# A nanobody against the helical face of CHCHD7

A lysine stands in the middle of this site, its long side chain offering both a hydrocarbon stem to pack against and a charged tip to pair with. It lies on a helix of the target, coiled-coil-helix-coiled-coil-helix domain-containing protein 7 (CHCHD7) from Sauria. All structures and binding effects here were computed rather than measured, and may be mistaken.

Target sequence: MTLHRGVIFKVPPQTNIFMPRKLQRLRDHDINPCLVEADASSKCMDKNNYNRDACTLYFLKYKSCKKFWNGIVMQRRKDGIKPDMPTAEEREKILASIGRIPY

Starting nanobody: EVQLVESGGGLVQPGRSLTLSCAASGFGYNFKVPGWYRQAPGKQRELVAAIDPESTLYADSVKGRFTISRDNAKNSIYLQMNSLRPEDTALYYCAALDNETFTLYWGQGTQVTVSS

This is the structural model for those sequences.
């Protein structure tokens, strides 16, 4: 990306409704490490007329994911490591070192 | 092929106990969030109990009487049902999420009947 000239005259970044779902999810992944779990929970609620009980297992999966990564963030803060939330690449390395998804 | 097989149901008198078992097979990472549901005739299926690595959830109607537990070595979950009441009569289903696809799988159900 050039620093100033070509970018200034381009169409604004993708904020429109036409952004591909996969691309949007990848962008959000750097903010929320549990996006796939959150999406699964939302899809369950949509399919079940918002019946919470029908979707409890999805909610627990999401909660377990959030708790795991919050624990990692807390340890990194203690150790002075930046960024607090590991990047997507760092998260892959952490999961690989464990050998399975712990949540 | 993913399979969940329930067992342990039967006919019991009020106040007695039963233990339900659910054996799981075919999961790539073993099931992660197991649960028990039940459905009485003419009613909607309802959550009875669910377990994640750090906590358990119980329906209010079974708190203090039922206990969910998990044996990862056997790929099994259990529901210990104490102080059974006629209103606990239902078909009980084991459920679990596939960790890779997020598909919710169900067993065939095991009948629990609590009657004098």
């Amino acid at each position: 990306m050039t620093l100033h000239r070509g970018v200034i005259f381009k169409v604004p970044p993708q904020t429109n409704i036409f952004m591909p779902r996969k691309l949007q999810r990848l962008r959000d992944h750097d903010i929320n490490p549990c996006l796939v779990e959150a999406d699964a929970s939302s899809k369950c609620m949509d399919k079940n007329n918002y019946n919470r009980d029908a979707c409890t297992l999805y909610f627990l999966k999401y909660k377990s994911c959030k708790k795991f990564w919050n624990g990692i963030v807390m340890q990194r803060r203690k150790d002075g490591i930046k960024p607090d939330m590991p990047t997507a690449e760092e998260r892959e390395k952490i999961l690989a070192s464990i050998g399975r998804i712990p949540y | 092929e993913v399979q969940l097989v329930e067992s342990g149901g039967g006919l019991v008198q009020p106040g007695r106990s039963l233990t339900l078992s659910c054996a799981a097979s075919g999961f790539g990472y073993n099931f992660k969030v197991p649960g028990w549901y039940r459905q009485a005739p003419g009613k909607q299926r309802e959550l009875v109990a669910a377990i994640d690595p750090e906590s358990t959830l119980y329906a209010d109607s079974v708190k203090g009487r039922f206990t969910i537990s998990r044996d990862n070595a056997k790929n099994s979950i259990y529901l210990q049902m104490n102080s059974l009441r006629p209103e606990d009569t239902a078909l009980y289903y084991c459920a679990a999420l596939d960790n890779e696809t997020f598909t919710l799988y169900w067993g065939q159900g095991t009948q629990v009947t609590v009657s004098s």

Numbering runs sequentially along each chain and follows no antibody scheme. At the start, binder Val33 and Leu97 lay against target Leu57 and that lysine, Lys61, while CDR2 reached target Lys67 and the framework covered target Asp53 and Thr56.

## The helical face around target Leu57 and Lys61

With Ser55Val/Phe102His, the complex was predicted to be less stable than the starting one. In CDR3, Phe102 had rested on target Val36, Glu37, Ala40 and Lys61, while Ser55 in CDR2 only grazed target Lys63. Histidine may be too polar for the former patch, but the variant could not be placed reliably, and either substitution could be responsible.

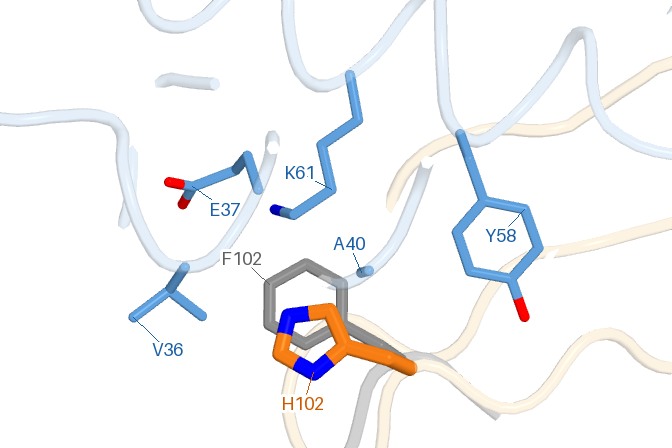
Phe102His, with the old side chain in gray, the new one in orange, and target Val36, Glu37, Ala40, Tyr58 and Lys61 in blue. The close-ups each come from a single predicted structure, whose polar contacts are dashed; some don't hold up in repeat predictions, and the text doesn't count them.

Val33Phe/Asp52Trp made predicted binding weaker. Val33 in CDR1 had nestled among target Leu57, Leu60 and Lys61, with Asp52 in CDR2 at the edge of Leu60. No dependable arrangement emerged, perhaps because the aromatic rings needed more room than the helix allowed.

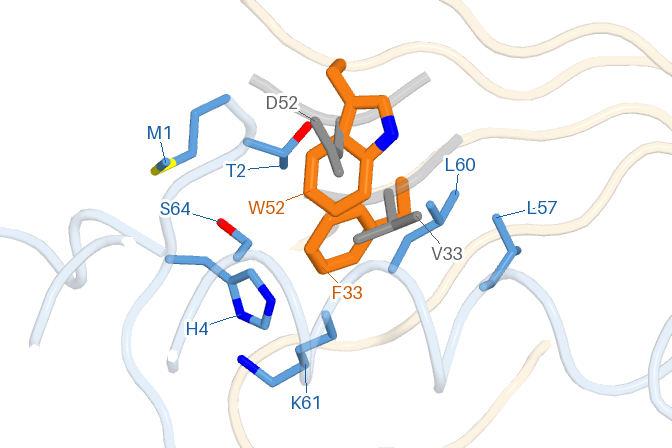
Val33Phe/Asp52Trp near target Leu57, Leu60, Lys61 and Ser64.

For the Ala95Gly variant, modelled binding was weaker than that of the running best, still the starting design. This CDR3 alanine had only brushed target Leu57, yet without it the binding geometry became uncertain. So light a contact explains little; glycine may have loosened the base of the loop.

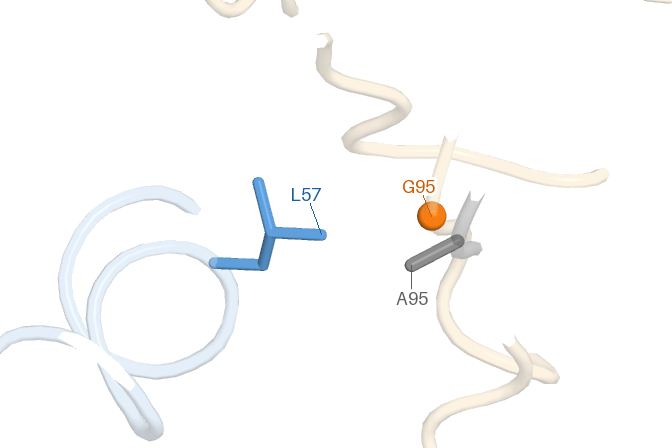
Ala95Gly beside target Leu57.

Once the binder acquired Leu97Phe/Asn99Tyr, the computed complex was far less stable. In CDR3, Leu97 had fitted against target Leu57, Tyr58 and Lys61, and Asn99 had hydrogen-bonded to that lysine. Crowding by the larger rings is plausible, though there was no trustworthy structure to confirm it.

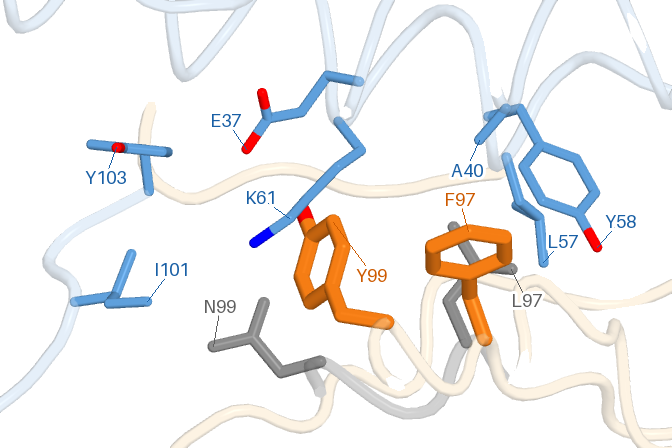
Leu97Phe/Asn99Tyr laid onto the earlier design's pose, near target Leu57, Tyr58, Lys61 and Ile101.

Phe102Leu strengthened predicted binding and was carried forward. Leucine kept the packing against target Val36, Glu37, Ala40 and Lys61, along with the backbone hydrogen bond to target Tyr58. Elsewhere, the backbone of binder Leu104 gained a hydrogen bond to Tyr58, and binder Lys32 no longer sat near the like charge of target Arg100. A smaller side chain that was still hydrophobic probably let CDR3 settle more comfortably.

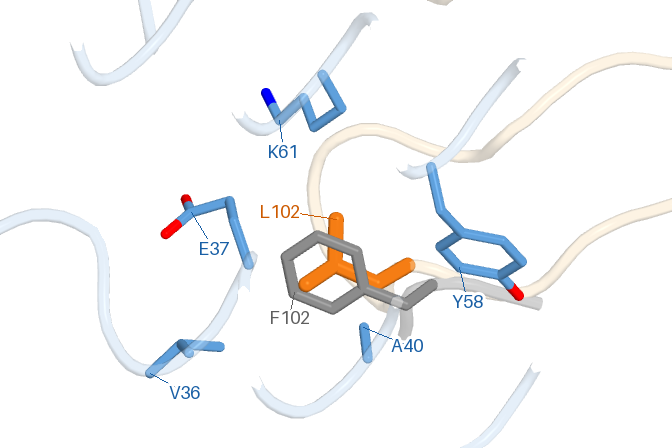
Phe102Leu among target Val36, Glu37, Ala40, Tyr58 and Lys61.

## CDR1 and the target's C-terminal tail

The Phe31Pro variant was predicted to bind on par with the running best and was not retained. Phe31 had made no lasting contact, whereas proline lay against target Pro102 and Tyr103. Touching more of the tail brought no evident benefit in itself.

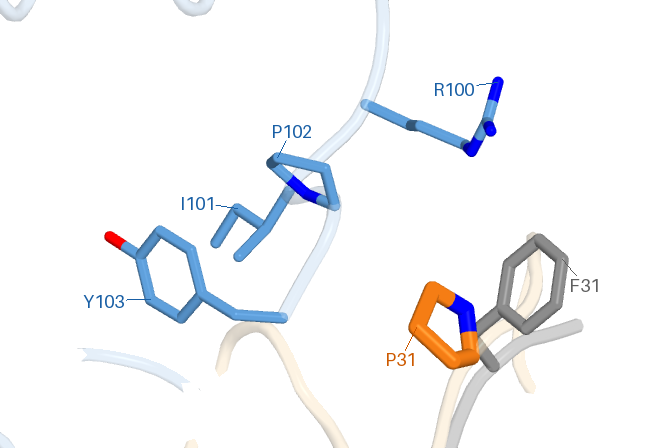
Phe31Pro beside target Arg100, Ile101, Pro102 and Tyr103.

With Val33Ile/Gly35Asp, the modelled complex became much less stable. Val33 had sat against target Leu57, Leu60 and Lys61, and Gly35 had just reached Leu57. The variant found no convincing placement. A carboxylate next to that leucine could be costly, as could extra bulk at position 33.

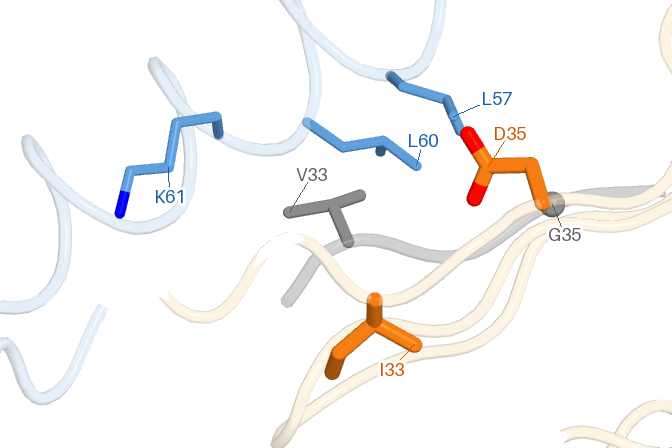
Val33Ile/Gly35Asp laid onto the earlier design's pose, with target Leu57, Leu60 and Lys61.

Lys32Asn/Asn99Asp made predicted binding far stronger, and both substitutions joined Leu102 in the running best. Lys32 had lacked a steady partner, but asparagine hydrogen-bonded to the backbone of target Ile101 and leaned on target Tyr103. Asp99 turned the hydrogen bond with target Lys61 into a salt bridge and also touched Ile101. In CDR2, Ser55 gained a hydrogen bond to target Lys63, while Asp52 lost its packing against target Leu60. Removing a positive charge and adding a negative one should suit this basic surface, although the gain cannot be divided between the two from this variant.

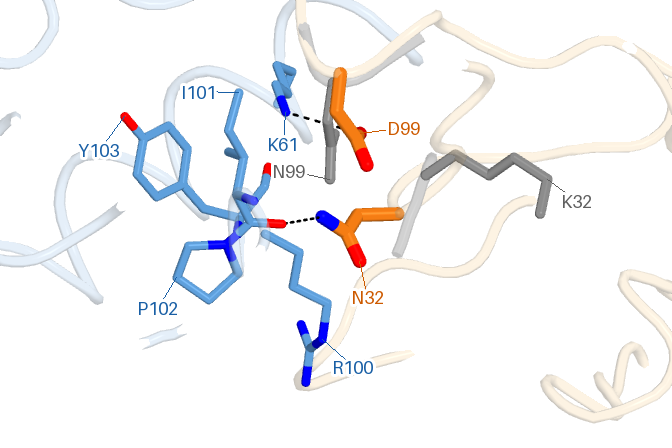
Lys32Asn/Asn99Asp, with the old binder laid onto the new pose, near target Lys61, Arg100, Ile101 and Tyr103.

## CDR3 over target Leu57 and Tyr58

For Asn30Phe/Leu97Val, computed binding was about level with the running best, which stayed in place. Position 30 in CDR1 had no persistent contact before or after. Val97 still met target Leu57 and Tyr58 but fell short of Lys61, and binder Asn32 gained a hydrogen bond to target Arg100. A shorter aliphatic side chain therefore seemed tolerable at position 97.

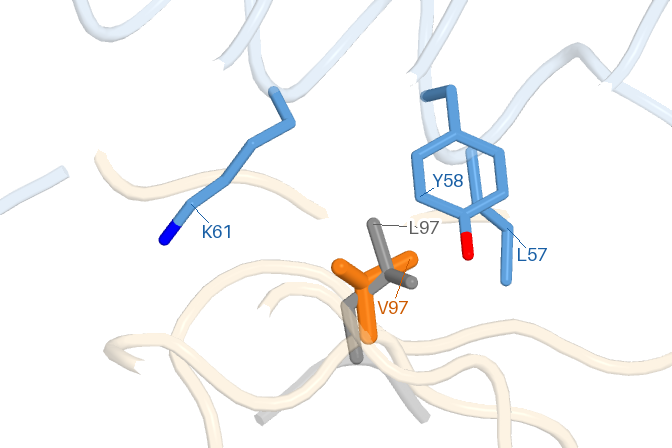
Leu97Val with target Leu57, Tyr58 and Lys61.

Given Leu97Gln/Leu104Val, the complex was expected to be far less stable. Both binder leucines had covered target Tyr58, with Leu97 also reaching Leu57 and Lys61. The new contacts could not be established, but a polar amide and a shortened neighbour may have left this hydrophobic patch poorly covered.

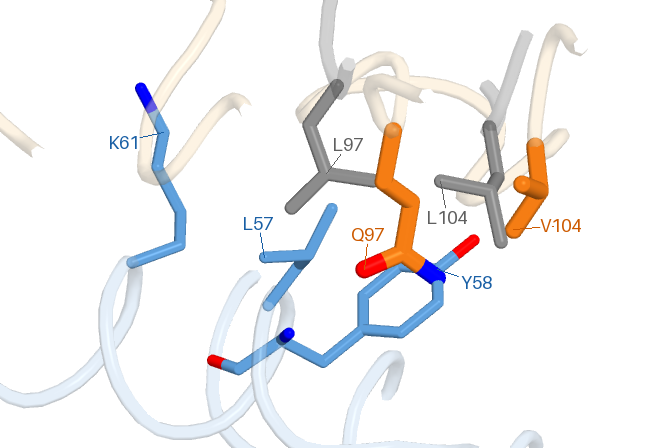
Leu97Gln/Leu104Val laid onto the earlier design's pose, with target Leu57, Tyr58 and Lys61.

Asp52Ile/Leu97Asn greatly weakened predicted binding and left the binder's placement unresolved. It removed the salt bridge that Asp52 made with target Lys63 in the running best, and put an amide where Leu97 had met target Leu57, Tyr58 and Lys61. Polarity at position 97 was again a suspect, though never tested alone.

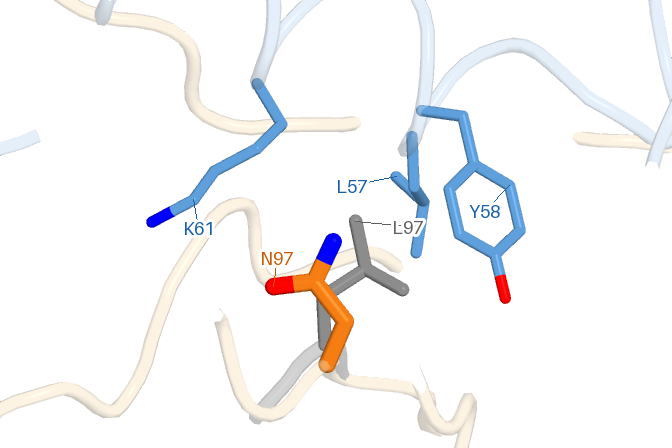
Leu97Asn laid onto the earlier design's pose, with target Leu57, Tyr58 and Lys61.

## CDR1 between helix and tail

The Gly28Thr/Asn32Lys variant was modelled as binding more weakly than the running best. Neither residue at position 28 engaged the target steadily. Restoring Lys32 gave up the contacts with target Ile101 and Tyr103, and binder Asp52 and Ser55 both let go of target Lys63. This suggested that Asn32 had contributed to the earlier gain.

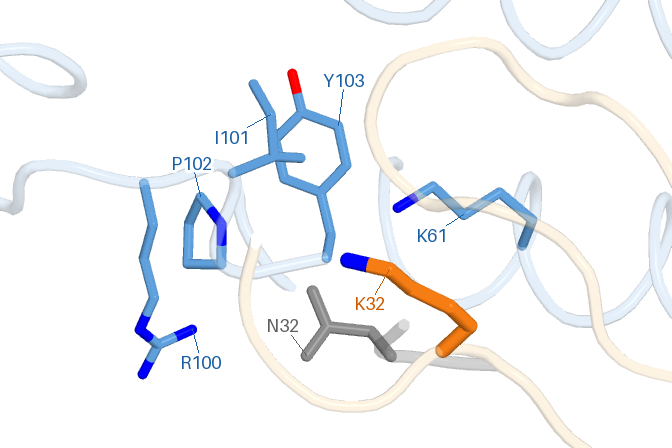
Asn32Lys near target Arg100, Ile101, Pro102 and Tyr103.

When the binder took on Val33Pro/Leu102Phe, the predicted complex was much less stable. Both positions kept their partners on the target helices, but the binder shifted. Its Asn32 lost target Ile101 and Tyr103, and its Asp52 lost the salt bridge to target Lys63. The cost seemed to lie in that displacement, which either substitution might have caused.

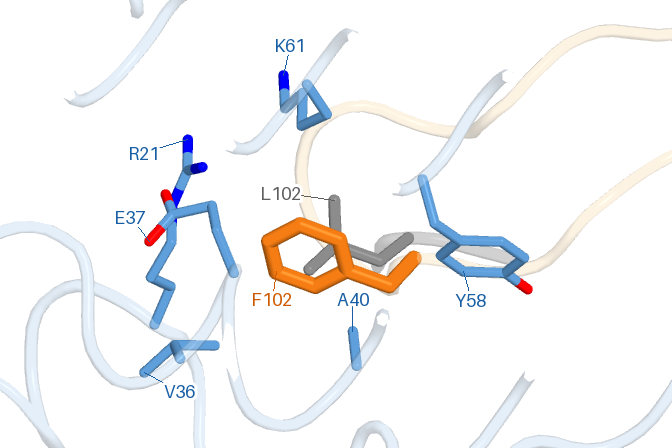
Leu102Phe, with the old binder laid onto the new pose, near target Val36, Glu37, Ala40, Tyr58 and Lys61.

Asn32Trp/Gly35Ile made computed binding far weaker, with no reliable structure to inspect. Tryptophan replaced the small amide that had held the backbone of target Ile101, and isoleucine added bulk where Gly35 had skimmed target Leu57. Either might have been too large for its place.

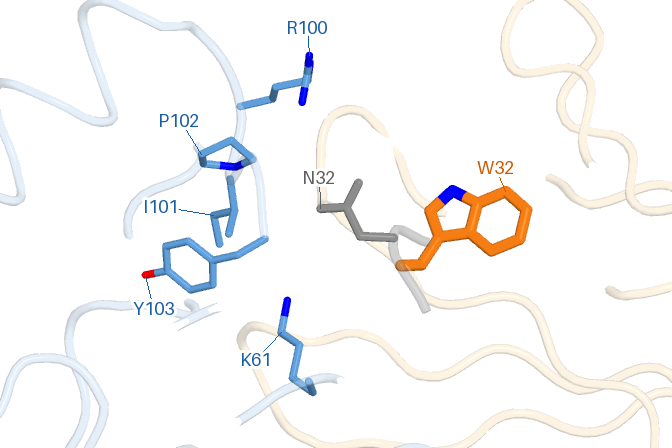
Asn32Trp laid onto the earlier design's pose, near target Arg100, Ile101 and Tyr103.

## The flanks: target Lys63, Lys67 and the tail

For the Glu54Phe/Glu100Asp variant, predicted binding was comparable to that of the running best, and neither substitution was kept. Glu54 in CDR2 had rested on target Lys67, and phenylalanine spread across Ser64, Lys67 and Phe68. In CDR3, Asp100 kept a faint contact with target Ile101 but lost those with the target's N-terminus. Binder Asp52 and Ser55 released target Lys63, so gains and losses may have cancelled.

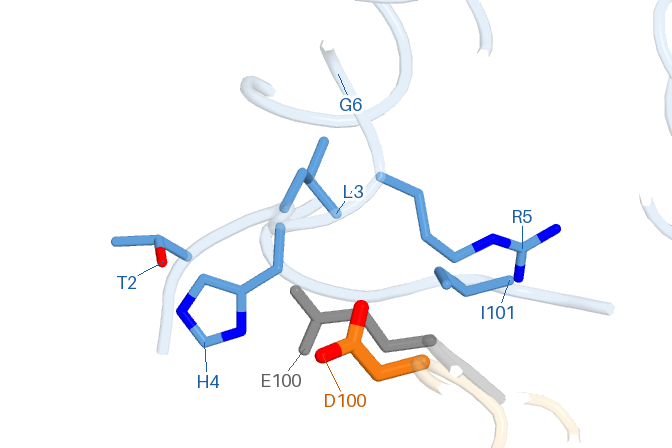
Glu100Asp near target Thr2, Leu3, Arg5 and Ile101.

With Asn32Pro/Asp52Gly, the complex was computed to be less stable. Proline, which cannot donate a hydrogen bond, lost the hold on target Ile101 and Tyr103. Glycine exchanged the salt bridge to target Lys63 for a glancing contact with Leu60, and binder Ser55 lost its hydrogen bond too. New packing of binder Pro53 against target Leu60, Lys63 and Ser64 apparently did not compensate.

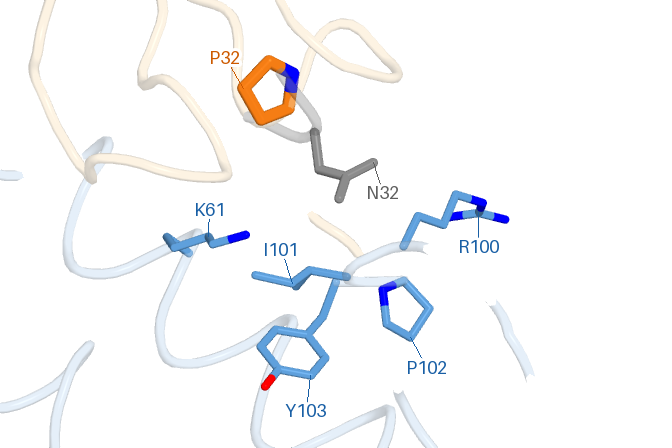
Asn32Pro beside target Arg100, Ile101, Pro102 and Tyr103.

Pro34Met/Glu54Asp made modelled binding stronger, and both were carried forward. Methionine in CDR1, like the proline before it, only grazed target Leu57. Asp54 stayed against target Lys67 and formed a salt bridge with it, which Glu54 had made in the starting design but no longer did. The shorter acid may have positioned its charge better, or replacing proline may have eased the backbone; the two were not separated.

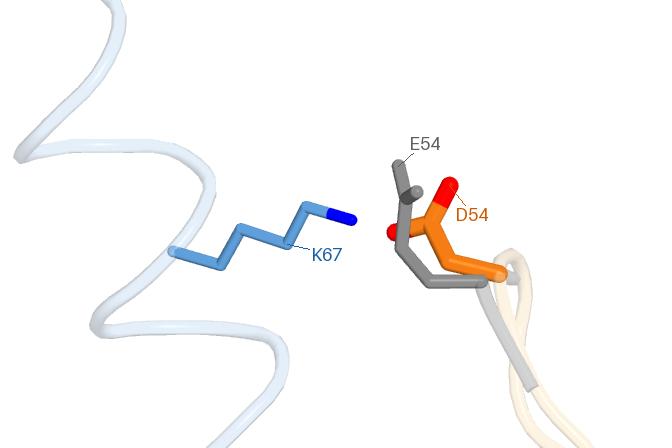
Glu54Asp beside target Lys67.

The Asp52Ser variant was expected to bind about as well as the new running best and was not adopted. Serine lost the salt bridge to target Lys63 and merely brushed Leu60. The links from binder Asp54 and Ser55 to the charged tips of target Lys67 and Lys63 also went, while the binder's own Leu57 came against target Thr56. The contacts do not readily explain the tie, but it suggested that this polar network was dispensable.

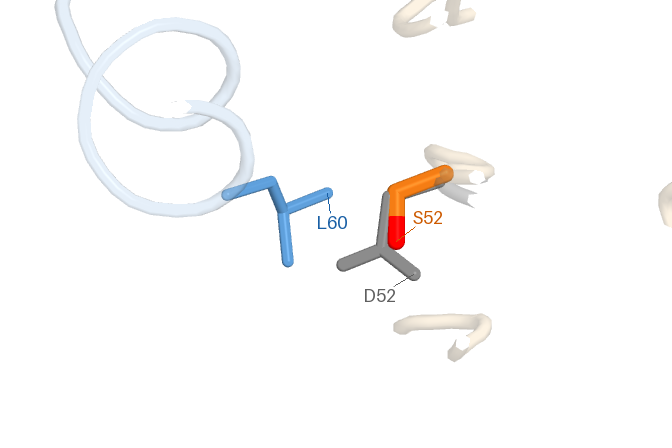
Asp52Ser, with the old binder laid onto the new pose, beside target Leu60.

After Asn32Tyr/Met34Lys, the predicted complex was less stable. Tyrosine lay along target Arg100, Pro102 and Tyr103 but lacked the hydrogen bonds that Asn32 by then made to the backbone of Ile101 and Tyr103. Lys34, like methionine, scarcely reached target Leu57. Binder Asn30 gained a backbone hydrogen bond to target Arg100, and binder Asp99 gained one to Lys61 plus a salt bridge with Arg100. These additions may have been outweighed by losing asparagine's bonds or by bringing positive charge toward a basic surface.

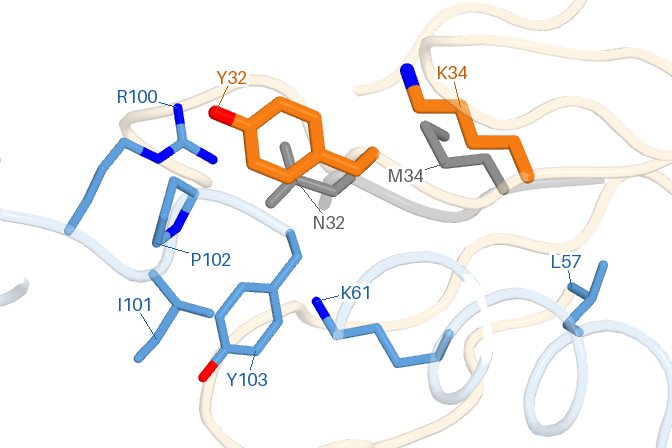
Asn32Tyr/Met34Lys with target Leu57, Lys61, Arg100, Ile101, Pro102 and Tyr103.

## The whole interface

The best design overall carried Lys32Asn/Pro34Met/Glu54Asp/Asn99Asp/Phe102Leu. It was predicted to bind far more strongly than the starting nanobody, and its interface was modelled with confidence.

Final sequence: EVQLVESGGGLVQPGRSLTLSCAASGFGYNFNVMGWYRQAPGKQRELVAAIDPDSTLYADSVKGRFTISRDNAKNSIYLQMNSLRPEDTALYYCAALDDETLTLYWGQGTQVTVSS

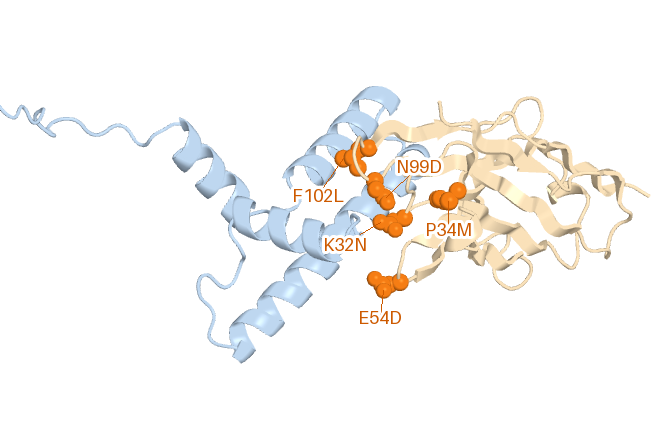
The whole final complex, with the target in pale blue, the binder in pale orange and the side chains that differ from the start as orange spheres.

The predictions favor a binder with a modestly sized aliphatic centre: Val33, Leu97 and Leu104 over the patch formed by target Leu57, Tyr58, Leu60 and Lys61, and leucine in preference to phenylalanine at position 102. Framework Tyr37 and Leu47, never varied, meet target Asp53 alongside it.

Around that centre they favor small polar and acidic side chains, with Asn32 bonding to the backbone of the target's tail, Asp99 facing target Lys61, and Asp54, which arrived with Met34, facing target Lys67. The salt bridge from Asp52 to target Lys63 appears optional.

They argue against glycine at binder position 95 and, less surely because the substitutions came in pairs, against polar or aromatic residues at 97, replacing Asn32, Val33 or Gly35, and adding lysine to CDR1. Extra contacts alone were no guarantee of stronger predicted binding.